A binder for CmtR, an HTH-type transcriptional regulator from Actinomycetes, faces a problem of fit. The site is largely helical, with aromatic and aliphatic side chains interspersed among small alanines and bordered by charged groups. A partner has to cover this uneven surface while accommodating any polar atoms that it shields from water. All structures and binding changes described here come from prediction rather than experiment.

The target sequence is: MDLAILGDPTRRAIFERLARRPSSVGELAESLPITRQAVSQHLRVLRDGGLVVATAQGTRRIYRINPEGLAAIQAYFQQIWDEALTAFQKAADAAATDPGQEHRT

The starting binder, 66 residues long, is: NRAENLSKEMKEMFRKMFDEVEDMFSSLLKILKAIRDDGDEEQRQQLIRQTETALRQIDEAKKALD

This is the structural model for those sequences.
Amino acid sequence: MDLAILGDPTRRAIFERLARRPSSVGELAESLPITRQAVSQHLRVLRDGGLVVATAQGTRRIYRINPEGLAAIQAYFQQIWDEALTAFQKAADAAATDPGQEHRT
Amino acid sequence: NRAENLSKEMKEMFRKMFDEVEDMFSSLLKILKAIRDDGDEEQRQQLIRQTETALRQIDEAKKALD
């Protein structure tokens, strides 16, 4: 899973709006200050990344949050946190066992 | 307590790292709570609980940095 997907603030705004209500490209473009073409490109990135799914409703494509995509995001954020906490604990332990280097001069 | 021997520069580095991870989990929690679709409610609640637990752990780690 590519987490750079939610680094773009506009793409994140689209994602957050879809969390509130499944929407078509047109509905998203009406509610955001971007073009339909831009919305479509952001939705493609979100869909390719597994964060949204699309279904047909008549002549429109309706996008919605993919629940399995959210679980994958949570798991990846958990991995990042686990690594950060481990690095923190390791650094704190090292500083406690060799305080002469940390105390100045 | 644990972090008392870390240099000032290392404390600043870890604070920035924790802030970024906190922002990631906070954004995810906002999304999870905003969902109004008929999905797997049990899974959604599990993700909410896991995310809230991570945020509490981050908050405690930040307190260790003063």

The binder lays two helices and their adjoining loops against the target. Every change is made in the binder, and each design is built on and compared with the running best, initially this starting sequence.

## Design 1: positions 2, 25 and 35

With Arg2Gln, Phe25Arg and Ile35Val, computed binding goes down. Phe25, in the binder's first helix, rests against the target's Phe77 and Trp81. Arginine keeps the contact with Phe77 and hydrogen-bonds to its backbone and to Gln78, but leaves Trp81. The two loop positions only graze the target before and after, so the likeliest cost is a charge replacing a ring among aromatic neighbours.

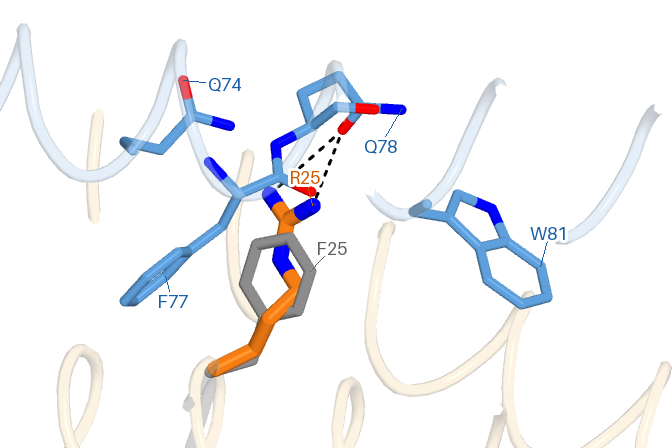
Phe25Arg beside the target's Phe77, Gln78 and Trp81, with the old side chain in gray, the new one in orange and target residues in blue. Only one of the repeated predictions is pictured each time, with dashes for its possible hydrogen bonds; the text counts only contacts that most of the models share.

## Design 2: positions 2 and 21

Arg2Val and Val21Tyr leave computed binding about level. In the first helix, Val21 touches the target's Trp81, and tyrosine extends that contact to Ile80 and Ala84. Position 2 remains marginal. There appears to be room for a ring at 21, without an evident reward.

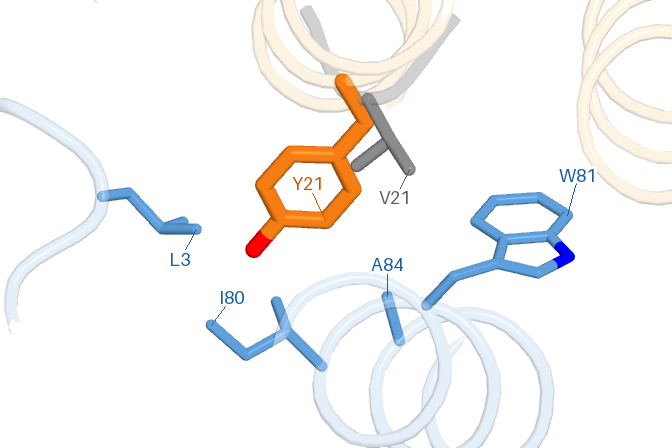
Val21Tyr with the target's Ile80, Trp81 and Ala84.

## Design 3: positions 25, 28 and 30

Computed binding holds steady under Phe25Met, Leu28Phe and Lys30Arg, all in the first helix. Methionine keeps the target's Phe77 but loses Trp81. Phenylalanine at 28 retains leucine's partners, Ile73, Gln74 and Phe77, and adds Leu70, while position 30 still only brushes Glu16. Both packing positions stay hydrophobic, and a loss at one may offset a gain at the other.

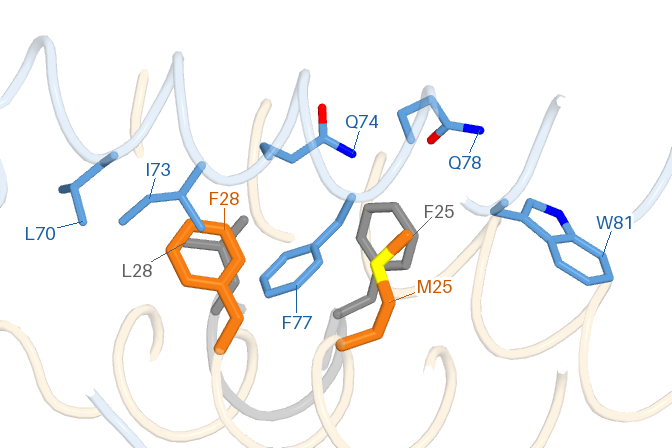
Leu28Phe and Phe25Met near the target's Leu70, Ile73, Phe77 and Trp81.

## Design 4: positions 32 and 37

Leu32Ile and Asp37Glu make little difference to computed binding. The branched isoleucine, in the first helix, loosens leucine's contact with the target's Leu70. In the loop between the helices, glutamate preserves aspartate's salt bridge to the target's Arg64, suggesting that either length of acid can reach.

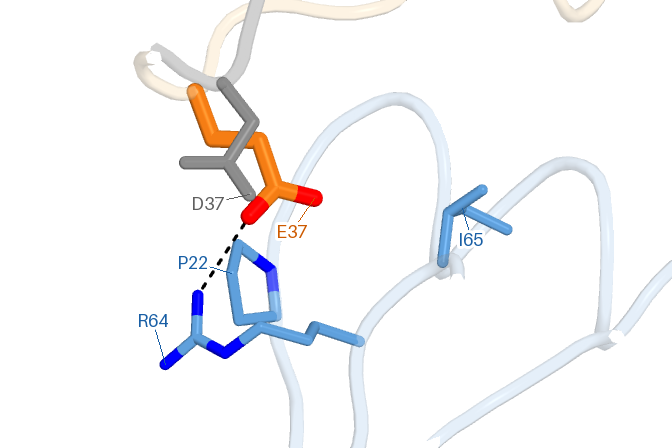
Asp37Glu with the target's Pro22, Arg64 and Ile65.

## Design 5: positions 2 and 37

When Asp37Glu is paired with Arg2Leu, computed binding stays much the same. Leucine, in the N-terminal loop, settles against the target's Phe88 and Ala92, where arginine merely skimmed Ala92. Glu37 keeps the bridge to Arg64 and also meets Pro22. This extra packing at the margins seems to count for little.

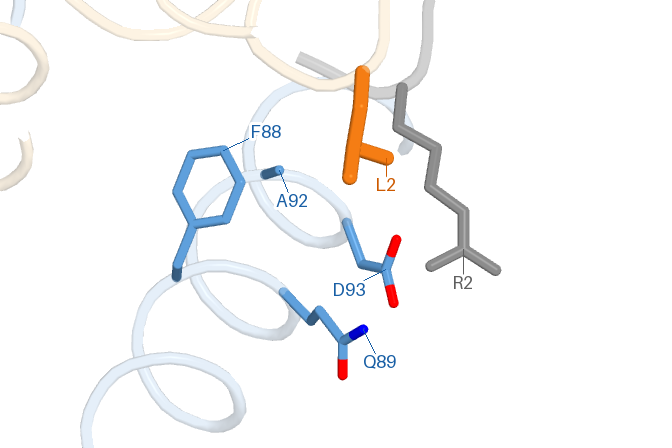
Arg2Leu beside the target's Phe88, Ala92 and Asp93.

## Design 6: positions 5 and 6

Asn5Gly and Leu6Met produce no clear shift in computed binding. Glycine gives up most of asparagine's contact with the target's Ala95 and Ala96, while methionine covers Phe88, Ala91 and Ala92 just as leucine does. The N-terminal loop apparently tolerates both a missing side chain at 5 and a more flexible hydrophobe at 6.

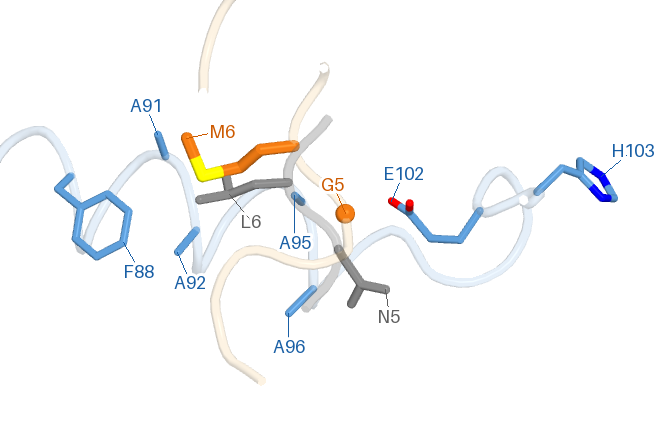
Leu6Met and Asn5Gly along the target's Phe88, Ala91, Ala92 and Ala95.

## Design 7: positions 7 and 36

After Ser7Asn and Arg36Leu, computed binding is essentially unchanged. Neither residue at loop position 7 holds a lasting contact. Arg36, in the connecting loop, lies loosely by the target's Ala19 and Arg20, and leucine packs against Arg20. Removing a positive charge beside an arginine might be expected to help, but no benefit emerges.

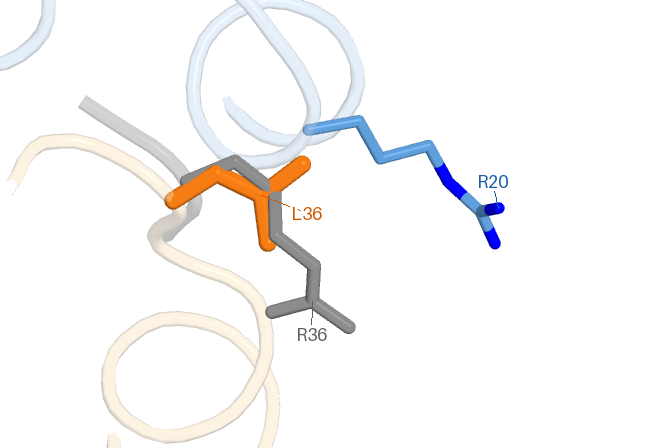
Arg36Leu next to the target's Arg20.

## Design 8: positions 7, 28 and 54

Computed binding goes down with Ser7Pro, Leu28Ala and Ala54Ile. Alanine is too short to take leucine's place against the target's Ile73, Gln74 and Phe77, keeping only a faint touch on the last. Isoleucine in the second helix gains packing on Gln78 and Trp81, and position 7 stays out of contact. The space vacated at 28 is a plausible cause, although proline or isoleucine could also strain the binder.

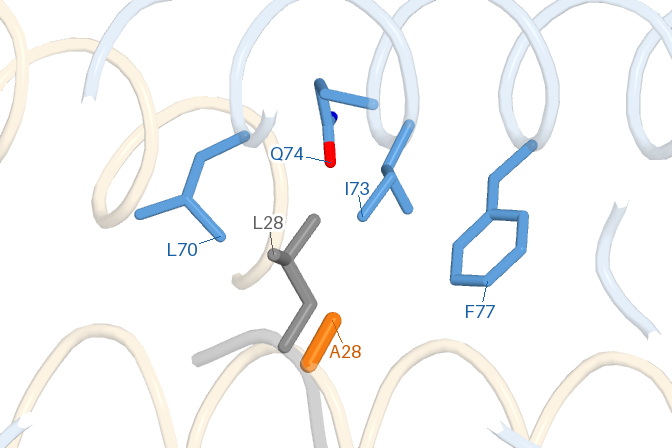
Leu28Ala facing the target's Ile73, Gln74 and Phe77.

## Design 9: positions 21, 32 and 57

Val21Met, Leu32Met and Gln57Ile send computed binding sharply down. Beforehand, Val21 and Gln57 both lie against the target's Trp81, the glutamine also hydrogen-bonding to it, and Leu32 meets Leu70. Afterwards the binder has no reliably predicted placement, so contacts cannot explain the result. Since 21 accepted tyrosine, size alone there is an unlikely cause, and replacing the polar group at 57 is one candidate.

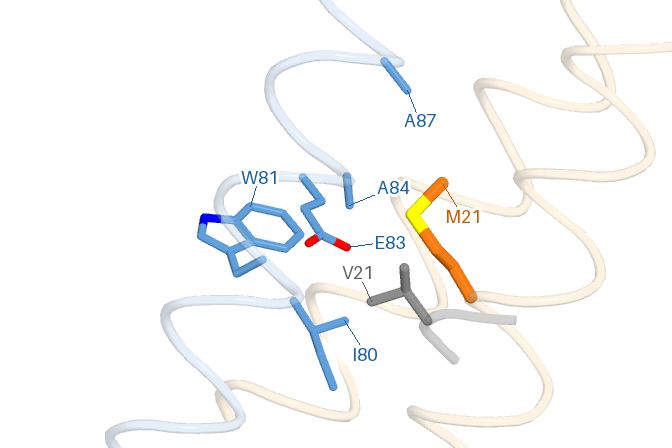
Val21Met near the target's Ile80, Trp81 and Ala84.

## Design 10: positions 30 and 34

Lys30Ala with Ala34Lys leaves computed binding about where it was. The pair moves a lysine one turn along the first helix. Position 30 loses its light contact with the target's Glu16, while 34, formerly just touching Ala19 and Arg20, forms a salt bridge to that glutamate. Such a pairing may gain little because water solvates both charges well.

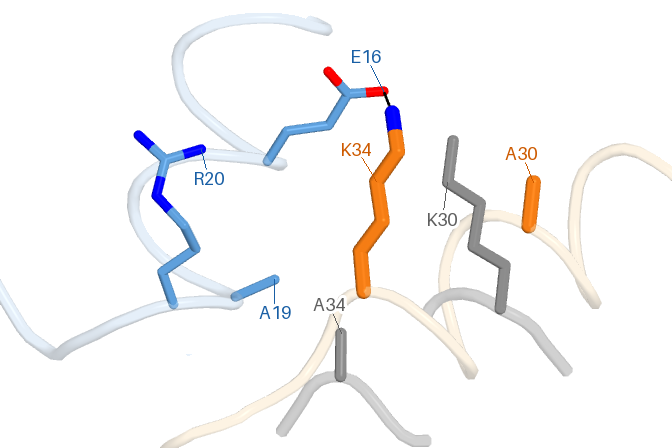
Ala34Lys and Lys30Ala with the target's Glu16, Ala19 and Arg20.

## Design 11: positions 25 and 58

With Phe25Trp and Ile58Trp, computed binding goes down steeply. The original residues converge on the target's Trp81 from different helices, with Phe25 also covering Phe77. No dependable arrangement is predicted for the altered complex. Two bulky indoles may overcrowd this region, but their effects cannot be separated.

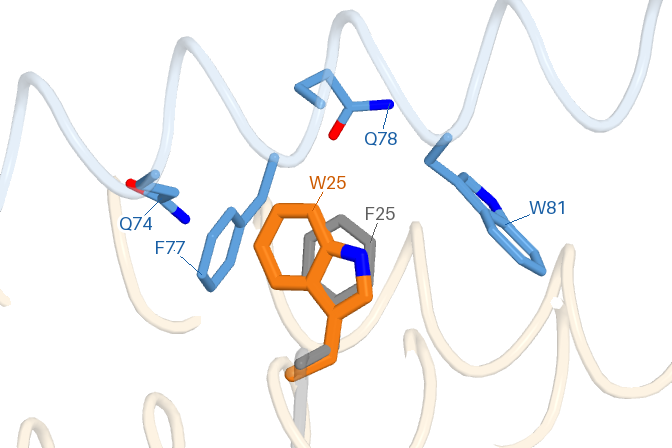
Phe25Trp among the target's Phe77, Gln78 and Trp81.

## Design 12: positions 24, 28 and 58

Met24Glu, Leu28Asn and Ile58Leu bring computed binding down. Glutamate, in the first helix, keeps the target's Phe77 and trades Ile80 for a salt bridge with Arg12. Asparagine only skims Ile73, Gln74 and Phe77, while Leu58 maintains contact with Trp81. As in design 8, weaker packing at 28 accompanies the decline, though the charge at 24 may contribute.

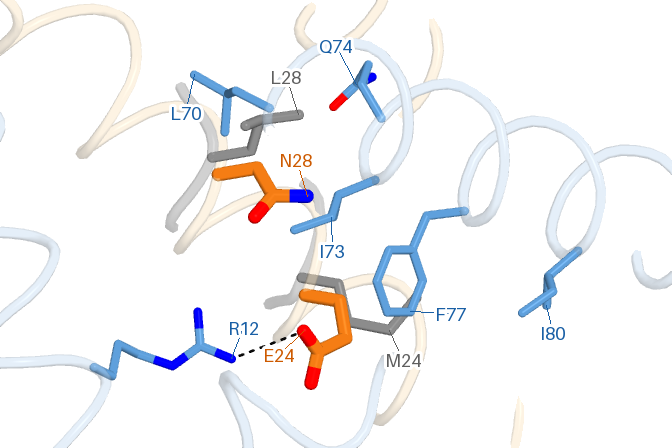
Leu28Asn and Met24Glu with the target's Arg12, Ile73, Phe77 and Ile80.

## Design 13: positions 38 and 40

With Asp38Gln and Asp40Gly, computed binding goes up, and this design becomes the running best. Neither loop aspartate has a stable contact with the target. Gln38 now hydrogen-bonds to the target's backbone at Leu18, Ala19 and Ile65, and lies against Pro22 and Ile65. Glutamine reaches farther than aspartate and can donate as well as accept hydrogen bonds, which probably suits these backbone groups. Gly40 makes no contact but may help the loop adjust, and both changes are carried forward.

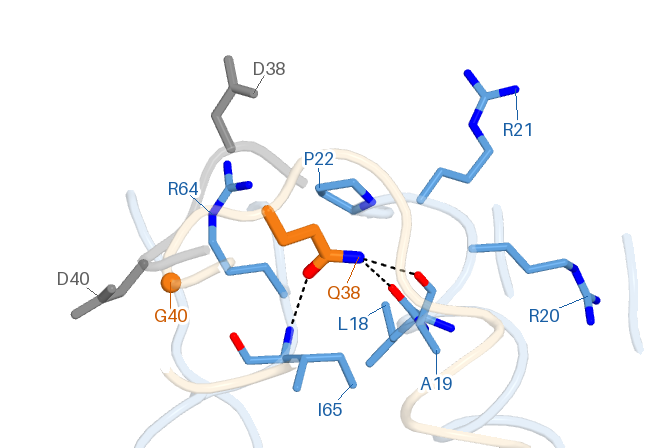
Asp38Gln and Asp40Gly near the target's Leu18, Ala19, Pro22 and Ile65.

## Design 14: positions 6 and 24

Against the new running best, Leu6Met and Met24Leu hardly move computed binding. Met6 keeps the target's Phe88 and Ala92 and exchanges Ala91 for Ala95. Leu24 holds Phe77 but releases Ile80. A salt bridge that the running best makes from binder Arg2 to target Asp93 also disappears, so neither it nor the Ile80 contact looks essential.

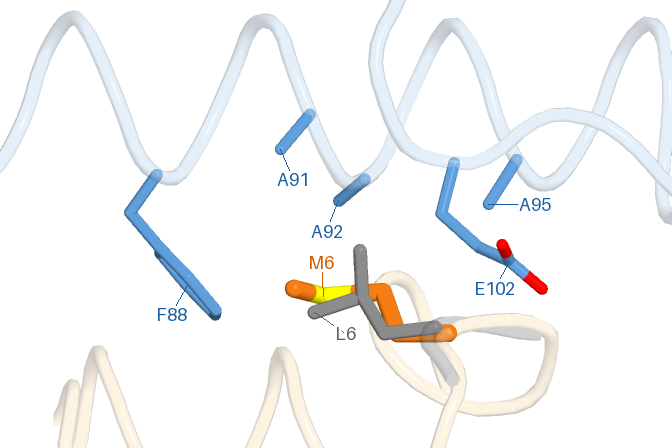
Leu6Met beside the target's Phe88, Ala91, Ala92 and Ala95.

## Design 15: positions 14, 57 and 61

Computed binding goes down markedly with Phe14His, Gln57Ile and Ala61Thr. Phe14, in the first helix, spans the target's Ala87, Phe88 and Ala91, whereas the more polar histidine retains only Ala91. In the second helix, Ile57 packs against Trp81 and Phe88 without glutamine's hydrogen bond, and Thr61 presses closer to Phe88. The binder shifts and its N-terminal loop loses contacts. Poorer coverage at 14 could be responsible, as could Ile57, which also appears in design 9.

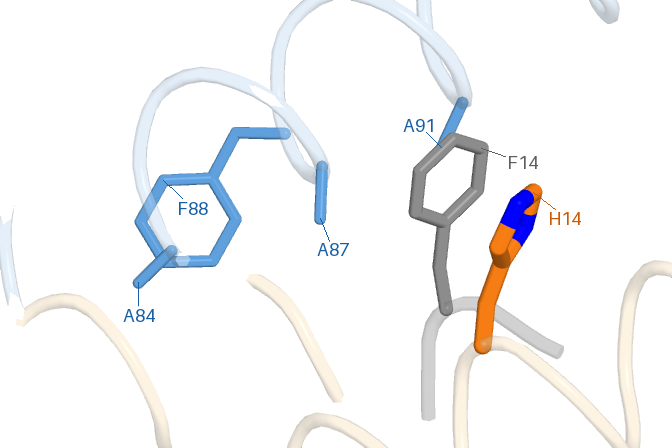
Phe14His against the target's Ala87, Phe88 and Ala91.

## Design 16: positions 7, 14 and 25

Ser7Leu, Phe14Met and Phe25Trp drive computed binding far down. Met14 keeps only the target's Phe88, and Trp25 leaves Trp81 to lie along Gln74, Phe77 and Gln78. Position 7 loses a marginal touch on Glu102, and the N-terminal loop again loosens. Replacing Phe14 and introducing Trp25 have each now accompanied large losses twice, making both suspect without isolating either.

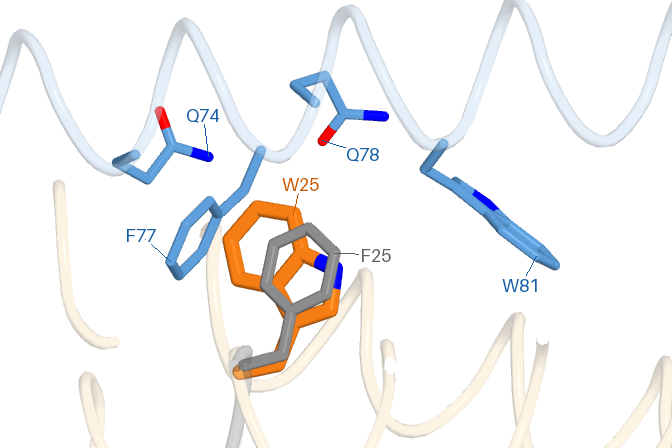
Phe25Trp with the target's Gln74, Phe77, Gln78 and Trp81.

## Design 17: positions 27, 57 and 65

Ser27Tyr, Gln57His and Leu65Glu take computed binding up, and all three enter the running best. Serine in the first helix has no steady partner, but tyrosine reaches the target's Arg12 and Glu16, packing on both and hydrogen-bonding to the glutamate. Binder Lys30 also forms a salt bridge with Glu16. Glu65 keeps leucine's contact with Phe88, while His57 scarcely meets Trp81 and loses the hydrogen bond.

Tyrosine, with a ring to lie on long side chains and a hydroxyl for the carboxylate, is the most plausible source of the gain. The bond from 57 appears dispensable, so any harm from isoleucine there more likely reflects its branched, nonpolar side chain.

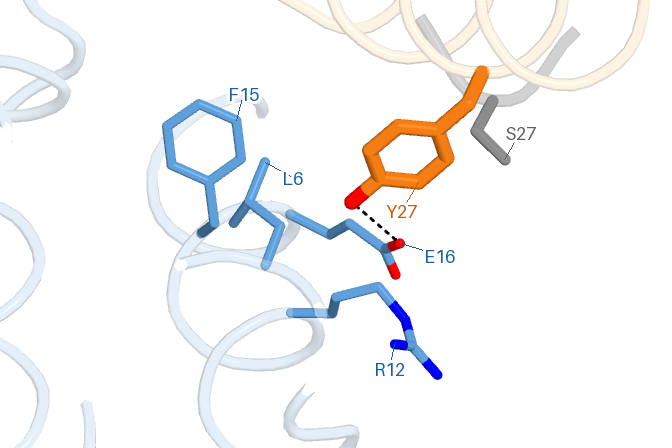
Ser27Tyr with the target's Arg12, Phe15 and Glu16.

## Design 18: positions 28 and 47

Under Leu28Lys and Leu47Ala, computed binding goes down heavily. The leucines, one from each helix, together cover the target's Leu70, Ala71, Ile73, Gln74 and Phe77. The altered binder cannot be placed with confidence. Putting a charge into this mostly hydrophobic patch while shrinking its neighbour probably undermines the packing.

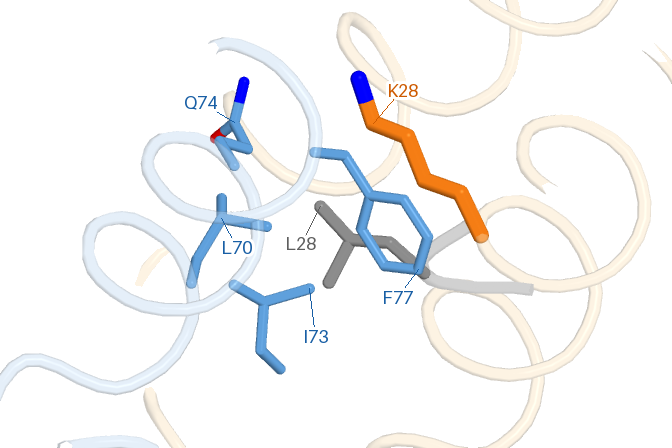
Leu28Lys facing the target's Leu70, Ile73, Gln74 and Phe77.

## What the target asks of a binder

The best design overall is design 17, which carries Ser27Tyr, Asp38Gln, Asp40Gly, Gln57His and Leu65Glu. Its computed binding is far above that of the start, and its interface is predicted with confidence.

Its sequence is: NRAENLSKEMKEMFRKMFDEVEDMFSYLLKILKAIRDQGGEEQRQQLIRQTETALRHIDEAKKAED

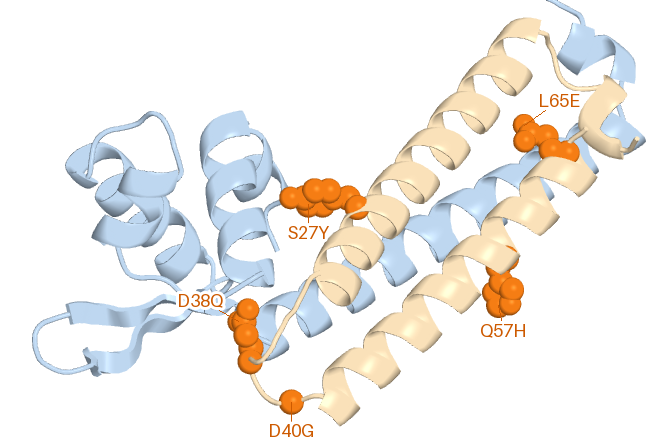
The final complex, with the target in pale blue, the binder in pale orange and side chains that differ from the start as orange spheres.

The predictions favor a continuous hydrophobic face against the target's Leu70, Ile73, Phe77, Trp81 and Phe88. On the binder, this means phenylalanine at 14, phenylalanine or methionine at 25, and leucine or phenylalanine at 28. Leu6, Phe18, Val21, Met24, Ile31, Leu47 and Ile58 supply further packing, although Phe18 and Ile31 were never varied.

Around that face, the predictions favor side chains that combine packing with hydrogen bonding: glutamine at 38 for the target's backbone at Leu18, Ala19 and Ile65, and tyrosine at 27 for Arg12 and Glu16. Extra packing at 2 or 36 and a salt bridge from 34 bring no clear predicted gain.

Because changes always came in groups, the cautions are inferences. The predictions argue against small, polar or charged residues at 28, arginine or tryptophan at 25, histidine or methionine at 14, and isoleucine at 57.